The surface this binder covers, on a 3-keto-disaccharide hydrolase domain-containing protein, runs from a short helix across several strands and the loops beside them. It mixes exposed hydrophobic side chains with histidines, lysines and accessible backbone. The binder is a helical miniprotein of 76 residues.

Target sequence: MEMNLNLSQKSNLDNKINNWIEQIYTNKKRQWIKKILFVILTTLGTLSSIAQSTSATVSLFDGATLAGWEVVNKENEKYWSVVDSVITGGDGISSIPVNTYLRTSDSYEDFEFRALFRLTGDHSSGLINSGIQYRSIIEGNNIIGYQADIGKGYWGDIYDEHRRAKLIGGDLSTLQHLLKEDGWNSYIIRCIGNKHELYINGVKTTEYIEKDPEIPSKGVIGIQLHSGGNAKIEFKHITITRL

Starting binder: MSEELRNLYYQTLEFVEEEDFEGIDVINDQIDEVTKDDEINKKIFKAIRRNYEAGYNAGLEDTALEVLRDLVKKQL

Computed backbone of the complex, before any changes:
């Protein structure tokens, strides 16, 4: 019985290829080769999917300026800045007399919003609180709409700012293990139709269904600095995907 | 947390330092397996993984690495 040398050679080649692949995964210096192979594969995939509708993720922060953002009441512009490539509200060592909001120039209807945020301040000084407005309407110096709440006692709540007040409370059962008080946390806000989903540090804290068809489903994104205590709110890595 | 899970989290931090996204994908599957019958750690890691993948799948590699590092360190 003659052995087929082509079968034996193919088996040996397959083993050599598998060993080479494993060495690439364990070799720190070969990360570039994996990136090159990934780029080739994604380029071919992109050409194949050109006929498909795609959702592009865009940055809402250029890392240096407040371009694309407006303070709702211009008298409060002094509370908003960019410090070390971070959007910053307040200073953490003094309070503000009234709530203030920094909002996008653009409006969004169905979307996934993502940001890193850090709320700091002296909790003995008063309320240390913030929030992310979404689907919100601007009327003069006022902002009206949903707020994804930020702060002790409020994590993951949806509040209907200047309209219906608190709509639903956040679920803290898992979040308590992941929340970094006074540290950087993430928010994801996902709205499709009348469904709202809030995630903090990857924990779904809140799911809400809007049942009133008269409530607007399109509006600006905003960042709140709450009055009361000596608070500072910081935002970075701010992105949105229209859905 | 078990010693096995703790070691996997330390290995996760090594992959994050190396920016080894394929290593992260492999170890995330291992962590899912070792936590599947541990209700609290399963919920914690599903959140950590969701947060990482949200950034990674949106093309935000630096964000994905930062959030993974911070949340894994919090568990250790």
């Amino acid at each position: 019985m003659e052995m087929n040398l082509n079968l034996s050679q193919k088996s040996n080649l397959d083993n050599k290829i598998n060993n080479w692949i494993e060495q690439i995964y364990t070799n720190k210096k070969r990360q570039w080769i994996k990136k090159i192979l990934f780029v080739i594969l994604t380029t071919l995939g992109t050409l194949s999917s050109i006929a498909q509708s795609t959702s592009a993720t865009v940055s809402l922060f250029d890392g240096a300026t407040l371009a694309g953002w407006e303070v709702v009441n211009k008298e409060n512009e002094k509370y908003w800045s960019v410090v070390d490539s971070v959007i910053t509200g307040g200073d953490g060592i003094s309070s503000i007399p009234v709530n203030t909001y920094l909002r996008t120039s653009d409006s969004y209807e169905d979307f996934e919003f993502r940001a890193l945020f850090r709320l700091t301040g002296d909790h003995s000084s008063g309320l240390i609180n913030s929030g992310i407005q979404y689907r919100s309407i601007i009327e003069g110096n006022n902002i009206i709409g949903y707020q994804a709440d930020i702060g002790k006692g409020y994590w993951g709540d949806i509040y209907d700012e200047h309209r219906r007040a608190k709509l639903i409370g956040g679920d803290l059962s898992t979040l308590q293990h992941l929340l970094k008080e006074d540290g950087w946390n993430s928010y994801i806000i996902r709205c499709i139709g009348n469904k709202h989903e809030l995630y903090i540090n990857g924990v779904k804290t809140t799911e809400y269904i809007e049942k009133d068809p008269e409530i607007p489903s399109k509006g600006v994104i905003g960042i709140q600095l709450h009055s009361g205590g000596n608070a500072k709110i910081e935002f970075k890595h701010i992105t949105i995907t229209r859905l | 947390m078990s010693e096995e899970l703790r070691n996997l989290y330390y290995q996760t931090l090594e992959f994050v330092e190396e920016e080894d996204f394929e290593g992260i994908d492999v170890i995330n599957d291992q962590i899912d397996e070792v936590t599947k019958d541990d209700e609290i750690n399963k919920k914690i890691f599903k959140a950590i993984r969701r947060n990482y993948e949200a950034g990674y799948n949106a093309g935000l590699e630096d964000t994905a690495l930062e959030v993974l590092r911070d949340l894994v360190k919090k568990q250790l």

Every structure and every change in binding described here comes from computation, not from experiment.

At the start, the binder's third and fourth helices form most of the interface. Binder Ile44, Ile48 and Leu71 gather around target Leu178, while Ala47, Arg50 and Asn51 lie along the target stretch from Tyr199 to Val203. Binder Thr63 and Val67 cover target Leu116. Each variant is compared with the parent sequence, meaning the best design so far.

E18Q+E66I leaves predicted affinity about the same, and the parent stays. Binder position 18 makes no steady contact with either side chain. Glu66 forms a salt bridge with target Lys236, whereas isoleucine only grazes target Leu116 and His237, and binder Val67 loses its hold on Leu116. The salt bridge therefore looks dispensable, as exposed ion pairs often are.

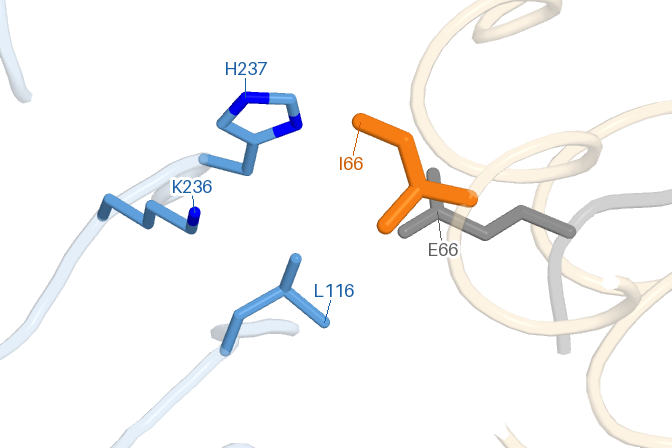
E66I near target Leu116, Lys236 and His237, with the old side chain gray, the new one orange and target residues blue. Here and below, any dashes link polar atoms that lie close in one sampled model; some don't hold up in repeat predictions, and the text doesn't count them.

With E18W+I44T+N51F, predicted affinity falls sharply, and no reliable bound arrangement emerges. In the parent, Ile44 rests against target His177 and Leu178, and Asn51 hydrogen-bonds to target Ser186. Threonine offers less hydrophobic surface and phenylalanine cannot make that bond, so either could be responsible. A contribution from position 18, off the interface, cannot be excluded.

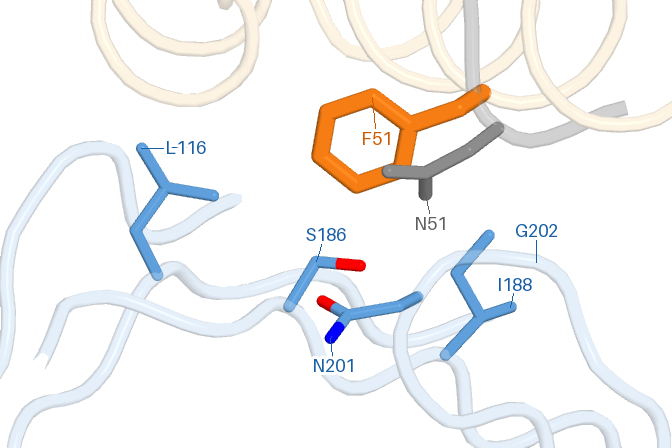
N51F laid onto the parent's pose, near target Ser186, Asn201 and Gly202.

E18M+D20I also brings a steep fall in predicted affinity, with no dependable pose. Neither binder residue touches the target steadily in the parent, so the contacts do not explain it. Replacing two acids with hydrophobic side chains might disturb the binder's own fold.

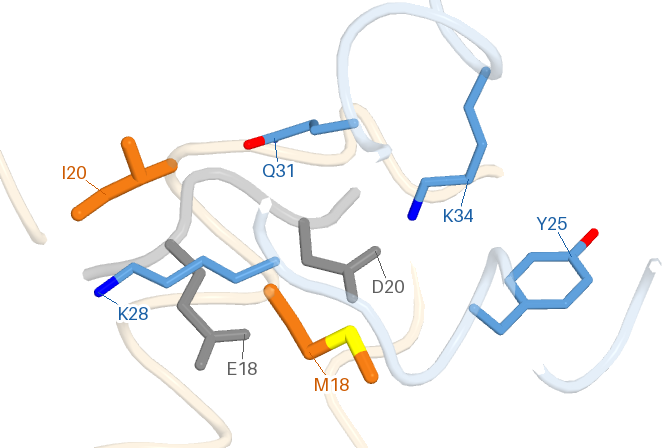
E18M+D20I laid onto the parent's pose, near target Lys28, Gln31 and Lys34.

For A47N+L60F, predicted affinity falls a long way, and the binder cannot be placed with confidence. Ala47 sits against target Gly202 and Val203, and Leu60, in a binder loop, against target Thr239. Both replacements are bulkier. An alanine facing a glycine suggests a close approach with little room for asparagine, though the two mutations are not separated.

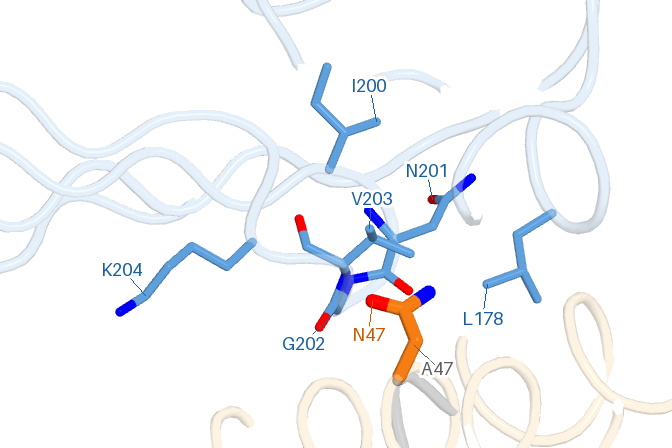
A47N laid onto the parent's pose, near target Gly202 and Val203.

D20E+I40M lowers predicted affinity. Binder position 20 remains out of contact. Ile40 only brushes target His177, while the longer methionine packs against both Thr174 and His177. The binder shifts, bringing its Ala58 onto target Thr239 and its Leu60 onto His237, but breaking the salt bridges from Glu66 to target Lys236 and from Asp70 to target Lys180. Binder Lys74 also slips off target Leu179. The new packing apparently does not repay these losses.

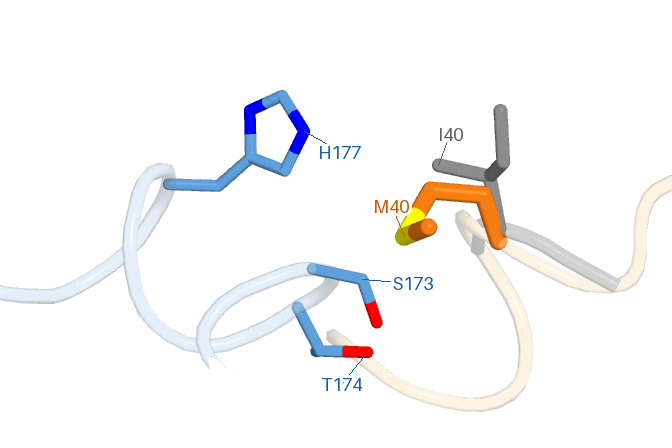
I40M near target Thr174 and His177, with the old binder laid onto the new pose.

Under R50Q+V67S+Q75L, predicted affinity falls steeply as the pose shifts. Binder Arg50 lies on target Tyr199 and hydrogen-bonds to the Gly202 backbone, but the shorter glutamine hardly reaches either. Serine at 67 keeps only a trace of valine's contact with target Leu116. Leucine at 75 packs on target Leu178, giving up glutamine's hydrogen bond to the His177 backbone. Any of these losses could contribute.

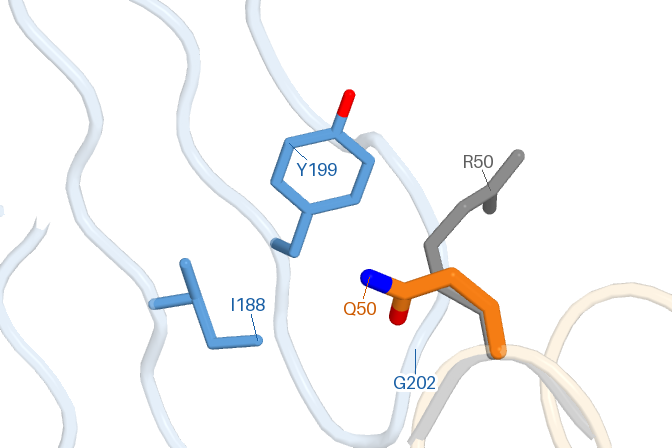
R50Q near target Ile188, Tyr199 and Gly202, with the old binder laid onto the new pose.

D20S+R50F+L71I produces a large fall in predicted affinity and no trustworthy complex. Phenylalanine cannot donate Arg50's hydrogen bond, and isoleucine branches closer to the backbone than Leu71, which may spoil the fit against target Leu178 and Asn201. Binder Asp20 has no steady contact to lose. The individual effects remain unresolved.

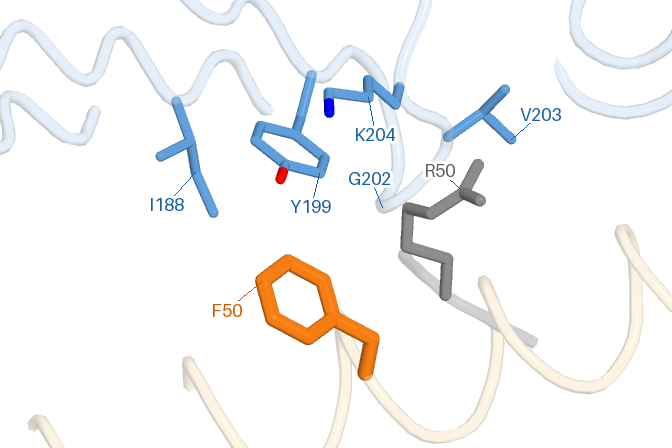
R50F near target Tyr199 and Gly202.

With K43E+R50Q+K74Q, predicted affinity again falls far, and the binding mode is uncertain. Binder Lys43 scarcely meets target Thr174, but Lys74 runs along target residues 177 to 179 and hydrogen-bonds to the Leu179 backbone. Shortening both Lys74 and Arg50 plausibly weakens two anchors at once, and the variant also loses considerable positive charge.

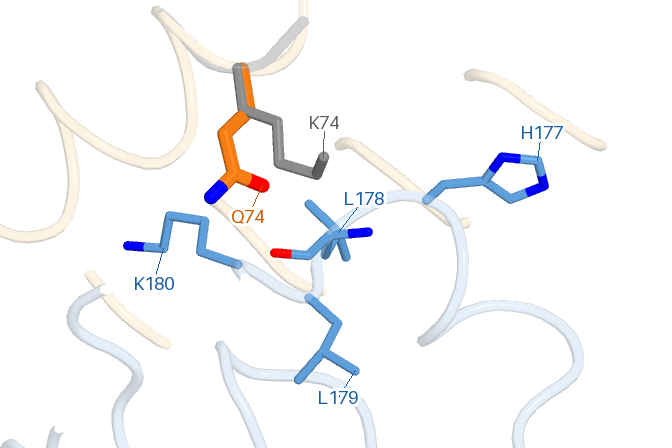
K74Q laid onto the parent's pose, near target His177, Leu178, Leu179 and Lys180.

V26E+K43N+T63V raises predicted affinity and becomes the parent sequence. Position 26, on the binder's second helix, has no steady contact before or after, and Asn43 grazes target Thr174 much as lysine does. Thr63 packs on target Leu116 and His237 and hydrogen-bonds to the histidine, while valine retains just the His237 packing. The contacts offer no clear explanation. Valine may suit these partly nonpolar surroundings, or glutamate may favor the binder's own helix, but neither is tested alone.

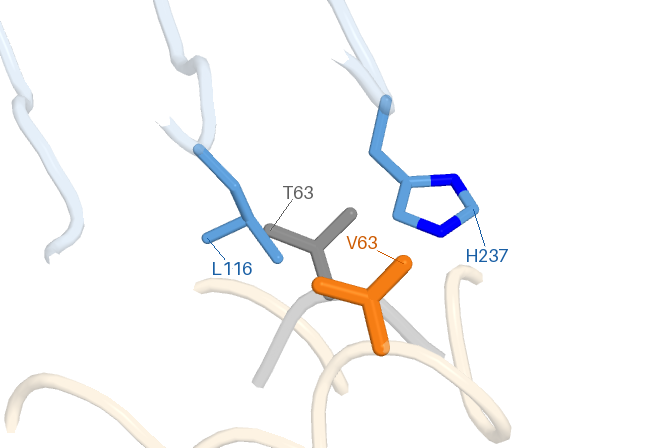
T63V near target Leu116 and His237.

Q30N+I40L makes predicted affinity fall sharply. Binder position 30 stays clear of the target, while leucine at 40, like methionine earlier, packs on target Thr174 and His177 in a shifted pose. Binder Asp20 and Glu26 reach target Lys28 and Asn27, respectively. However, binder Ile44 loses target His177, Ile48 loses Leu178, and Asn51 loses Gly202. Closer packing at position 40 may come at the expense of the central interface.

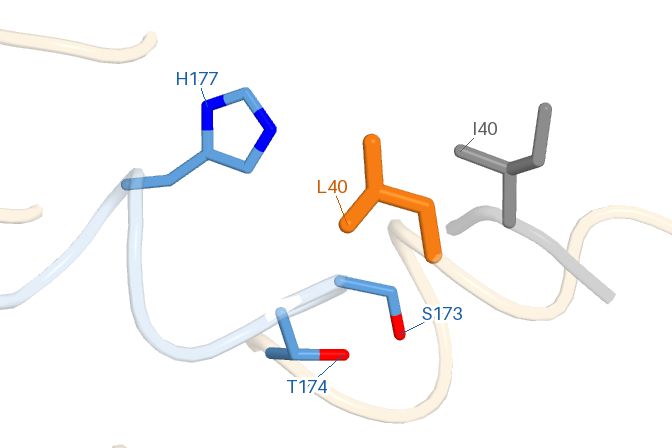
I40L near target Thr174 and His177, with the old binder laid onto the new pose.

For D70N+K74E, the fall in predicted affinity is large. Neutral Asn70 loses aspartate's salt bridge to target Lys180. Glu74 pairs with that lysine instead, but gives up Lys74's packing on target Leu178 and Leu179, and the binder moves. Relocating the ion pair seems a poor substitute for lysine's long aliphatic stem.

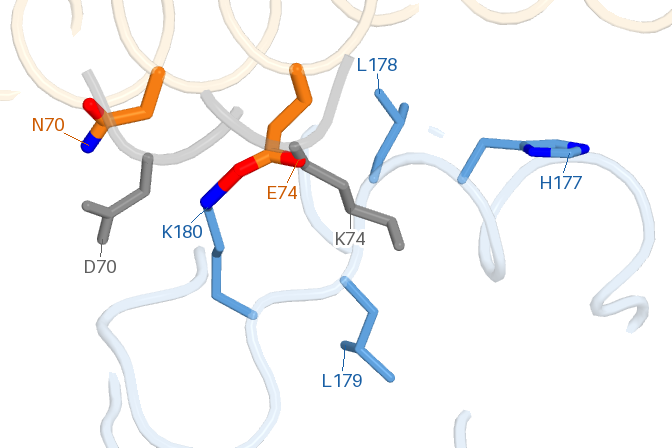
D70N+K74E near target Leu178, Leu179 and Lys180.

D25G+R50K leaves predicted affinity essentially level and is not carried forward. Binder position 25 is off the interface. Lys50 still packs against target Tyr199 and Gly202, although arginine's hydrogen bond to the backbone is gone. Set beside the glutamine and phenylalanine variants, this suggests that a long, positively charged side chain matters more than that particular bond.

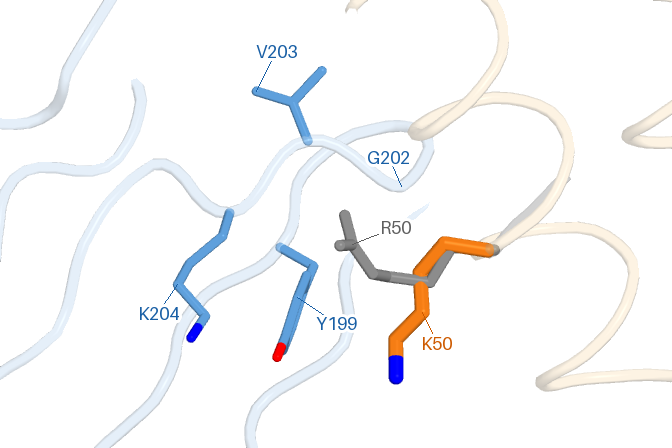
R50K near target Tyr199 and Gly202.

With N7M+F15I+A58Q, predicted affinity falls heavily, and the binder adopts a different pose. Its Ala58 lightly touches target Thr57 and Arg114, whereas glutamine finds no steady partner. Positions 7 and 15, in the binder's first helix, make no steady contact in either design. Crowding at 58 or altered packing within the binder could be at work, but the contacts cannot decide.

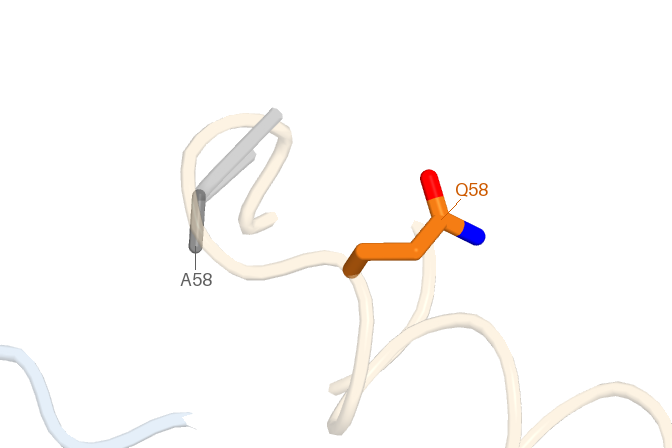
A58Q, with the old binder laid onto the new pose and no target residue close enough to draw.

N7F+E26V causes a marked fall in predicted affinity. Neither position holds the target before or after, yet the pose shifts, separating binder Val67 from target Leu116, Asp70 from Lys180, and Lys74 from Leu179. The effect is presumably indirect. Although this variant reverses V26E, the accompanying phenylalanine prevents us from assigning the earlier gain to Glu26.

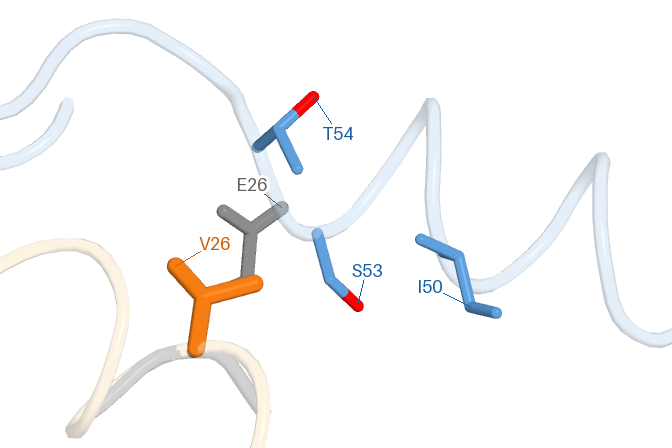
E26V near target Ile50, Ser53 and Thr54, with the old binder laid onto the new pose.

I48V+A58I sends predicted affinity far down, with the binder docked differently. Valine, one carbon smaller than Ile48, no longer reaches target Leu178. Isoleucine at 58 does pack on target Thr57 and Thr239, but in the altered arrangement. Lost cover on Leu178 and added bulk at 58 are both plausible causes.

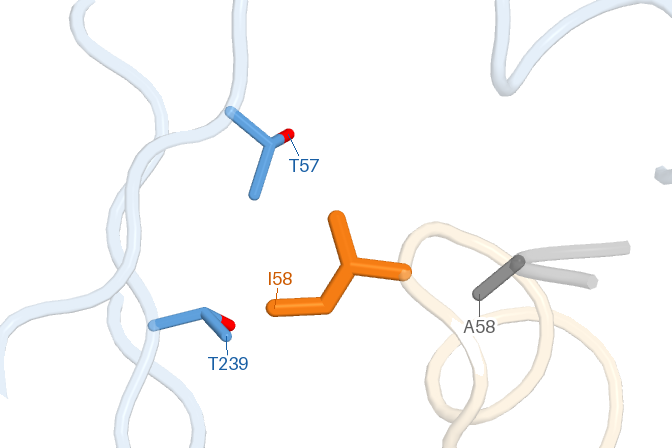
A58I near target Thr57 and Thr239, with the old binder laid onto the new pose.

With N51D+G55F, predicted affinity rises, and both mutations are kept. Binder Asp51 preserves asparagine's hydrogen bond to target Ser186 and its packing on Asn201 and Gly202. Gly55 makes no steady contact, but phenylalanine packs against target Arg114, Ser186 and Ile188. The binder shifts so that its Ala58 meets Arg114 and forms a backbone hydrogen bond to target Thr57, which Leu60 also reaches. Binder Asp70 loses its salt bridge, and Lys74 its packing on target Leu179. Covering this strand surface with an aromatic ring is a likely source of the gain, though Asp51 could also contribute, perhaps through attraction to nearby positive charge.

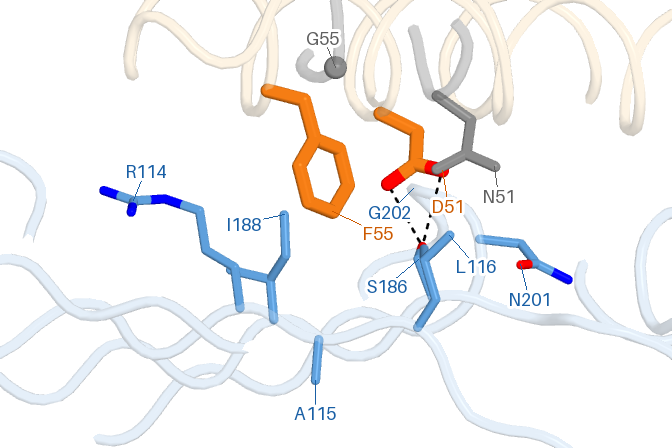
N51D+G55F near target Arg114, Ser186, Ile188, Asn201 and Gly202.

The best design overall is thus V26E+K43N+N51D+G55F+T63V. Its predicted affinity is far above the starting binder's, and its interface is modelled with confidence, including a salt bridge from binder Glu22 to target Arg30.

Final binder: MSEELRNLYYQTLEFVEEEDFEGIDEINDQIDEVTKDDEINKNIFKAIRRDYEAFYNAGLEDVALEVLRDLVKKQL

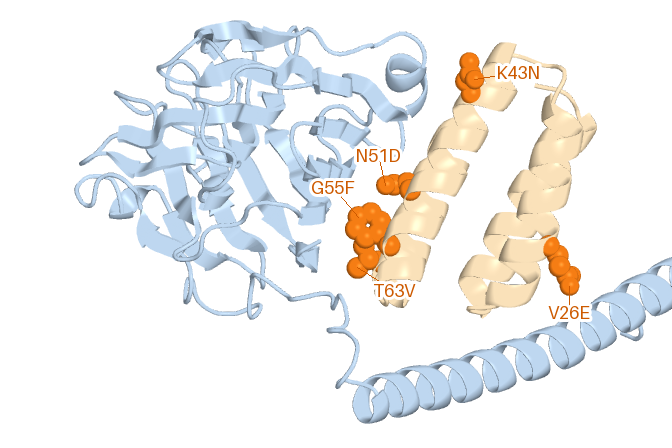
The final complex, with the target pale blue, the binder pale orange and side chains that differ from the start as orange spheres.

Taken together, and allowing that the mutations always come in groups, the predictions favor a binder that surrounds target Leu178 with Ile44, Ile48 and Leu71 and covers target Leu116 and His237 with valines at 63 and 67. Along the target's Tyr199 to Val203 stretch, they favor a small residue at binder position 47, arginine or lysine at 50, and aspartate or asparagine at 51, bonded to target Ser186. An aromatic ring at 55 suits the target's Arg114 and Ile188 patch, with alanine retained at 58 and lysine at 74. Salt bridges to target Lys236 and Lys180 appear negotiable. The predictions argue against trimming the hydrophobic contacts, enlarging 47 or 58, chasing extra contact at 40, and assuming that positions off the interface can freely be made hydrophobic.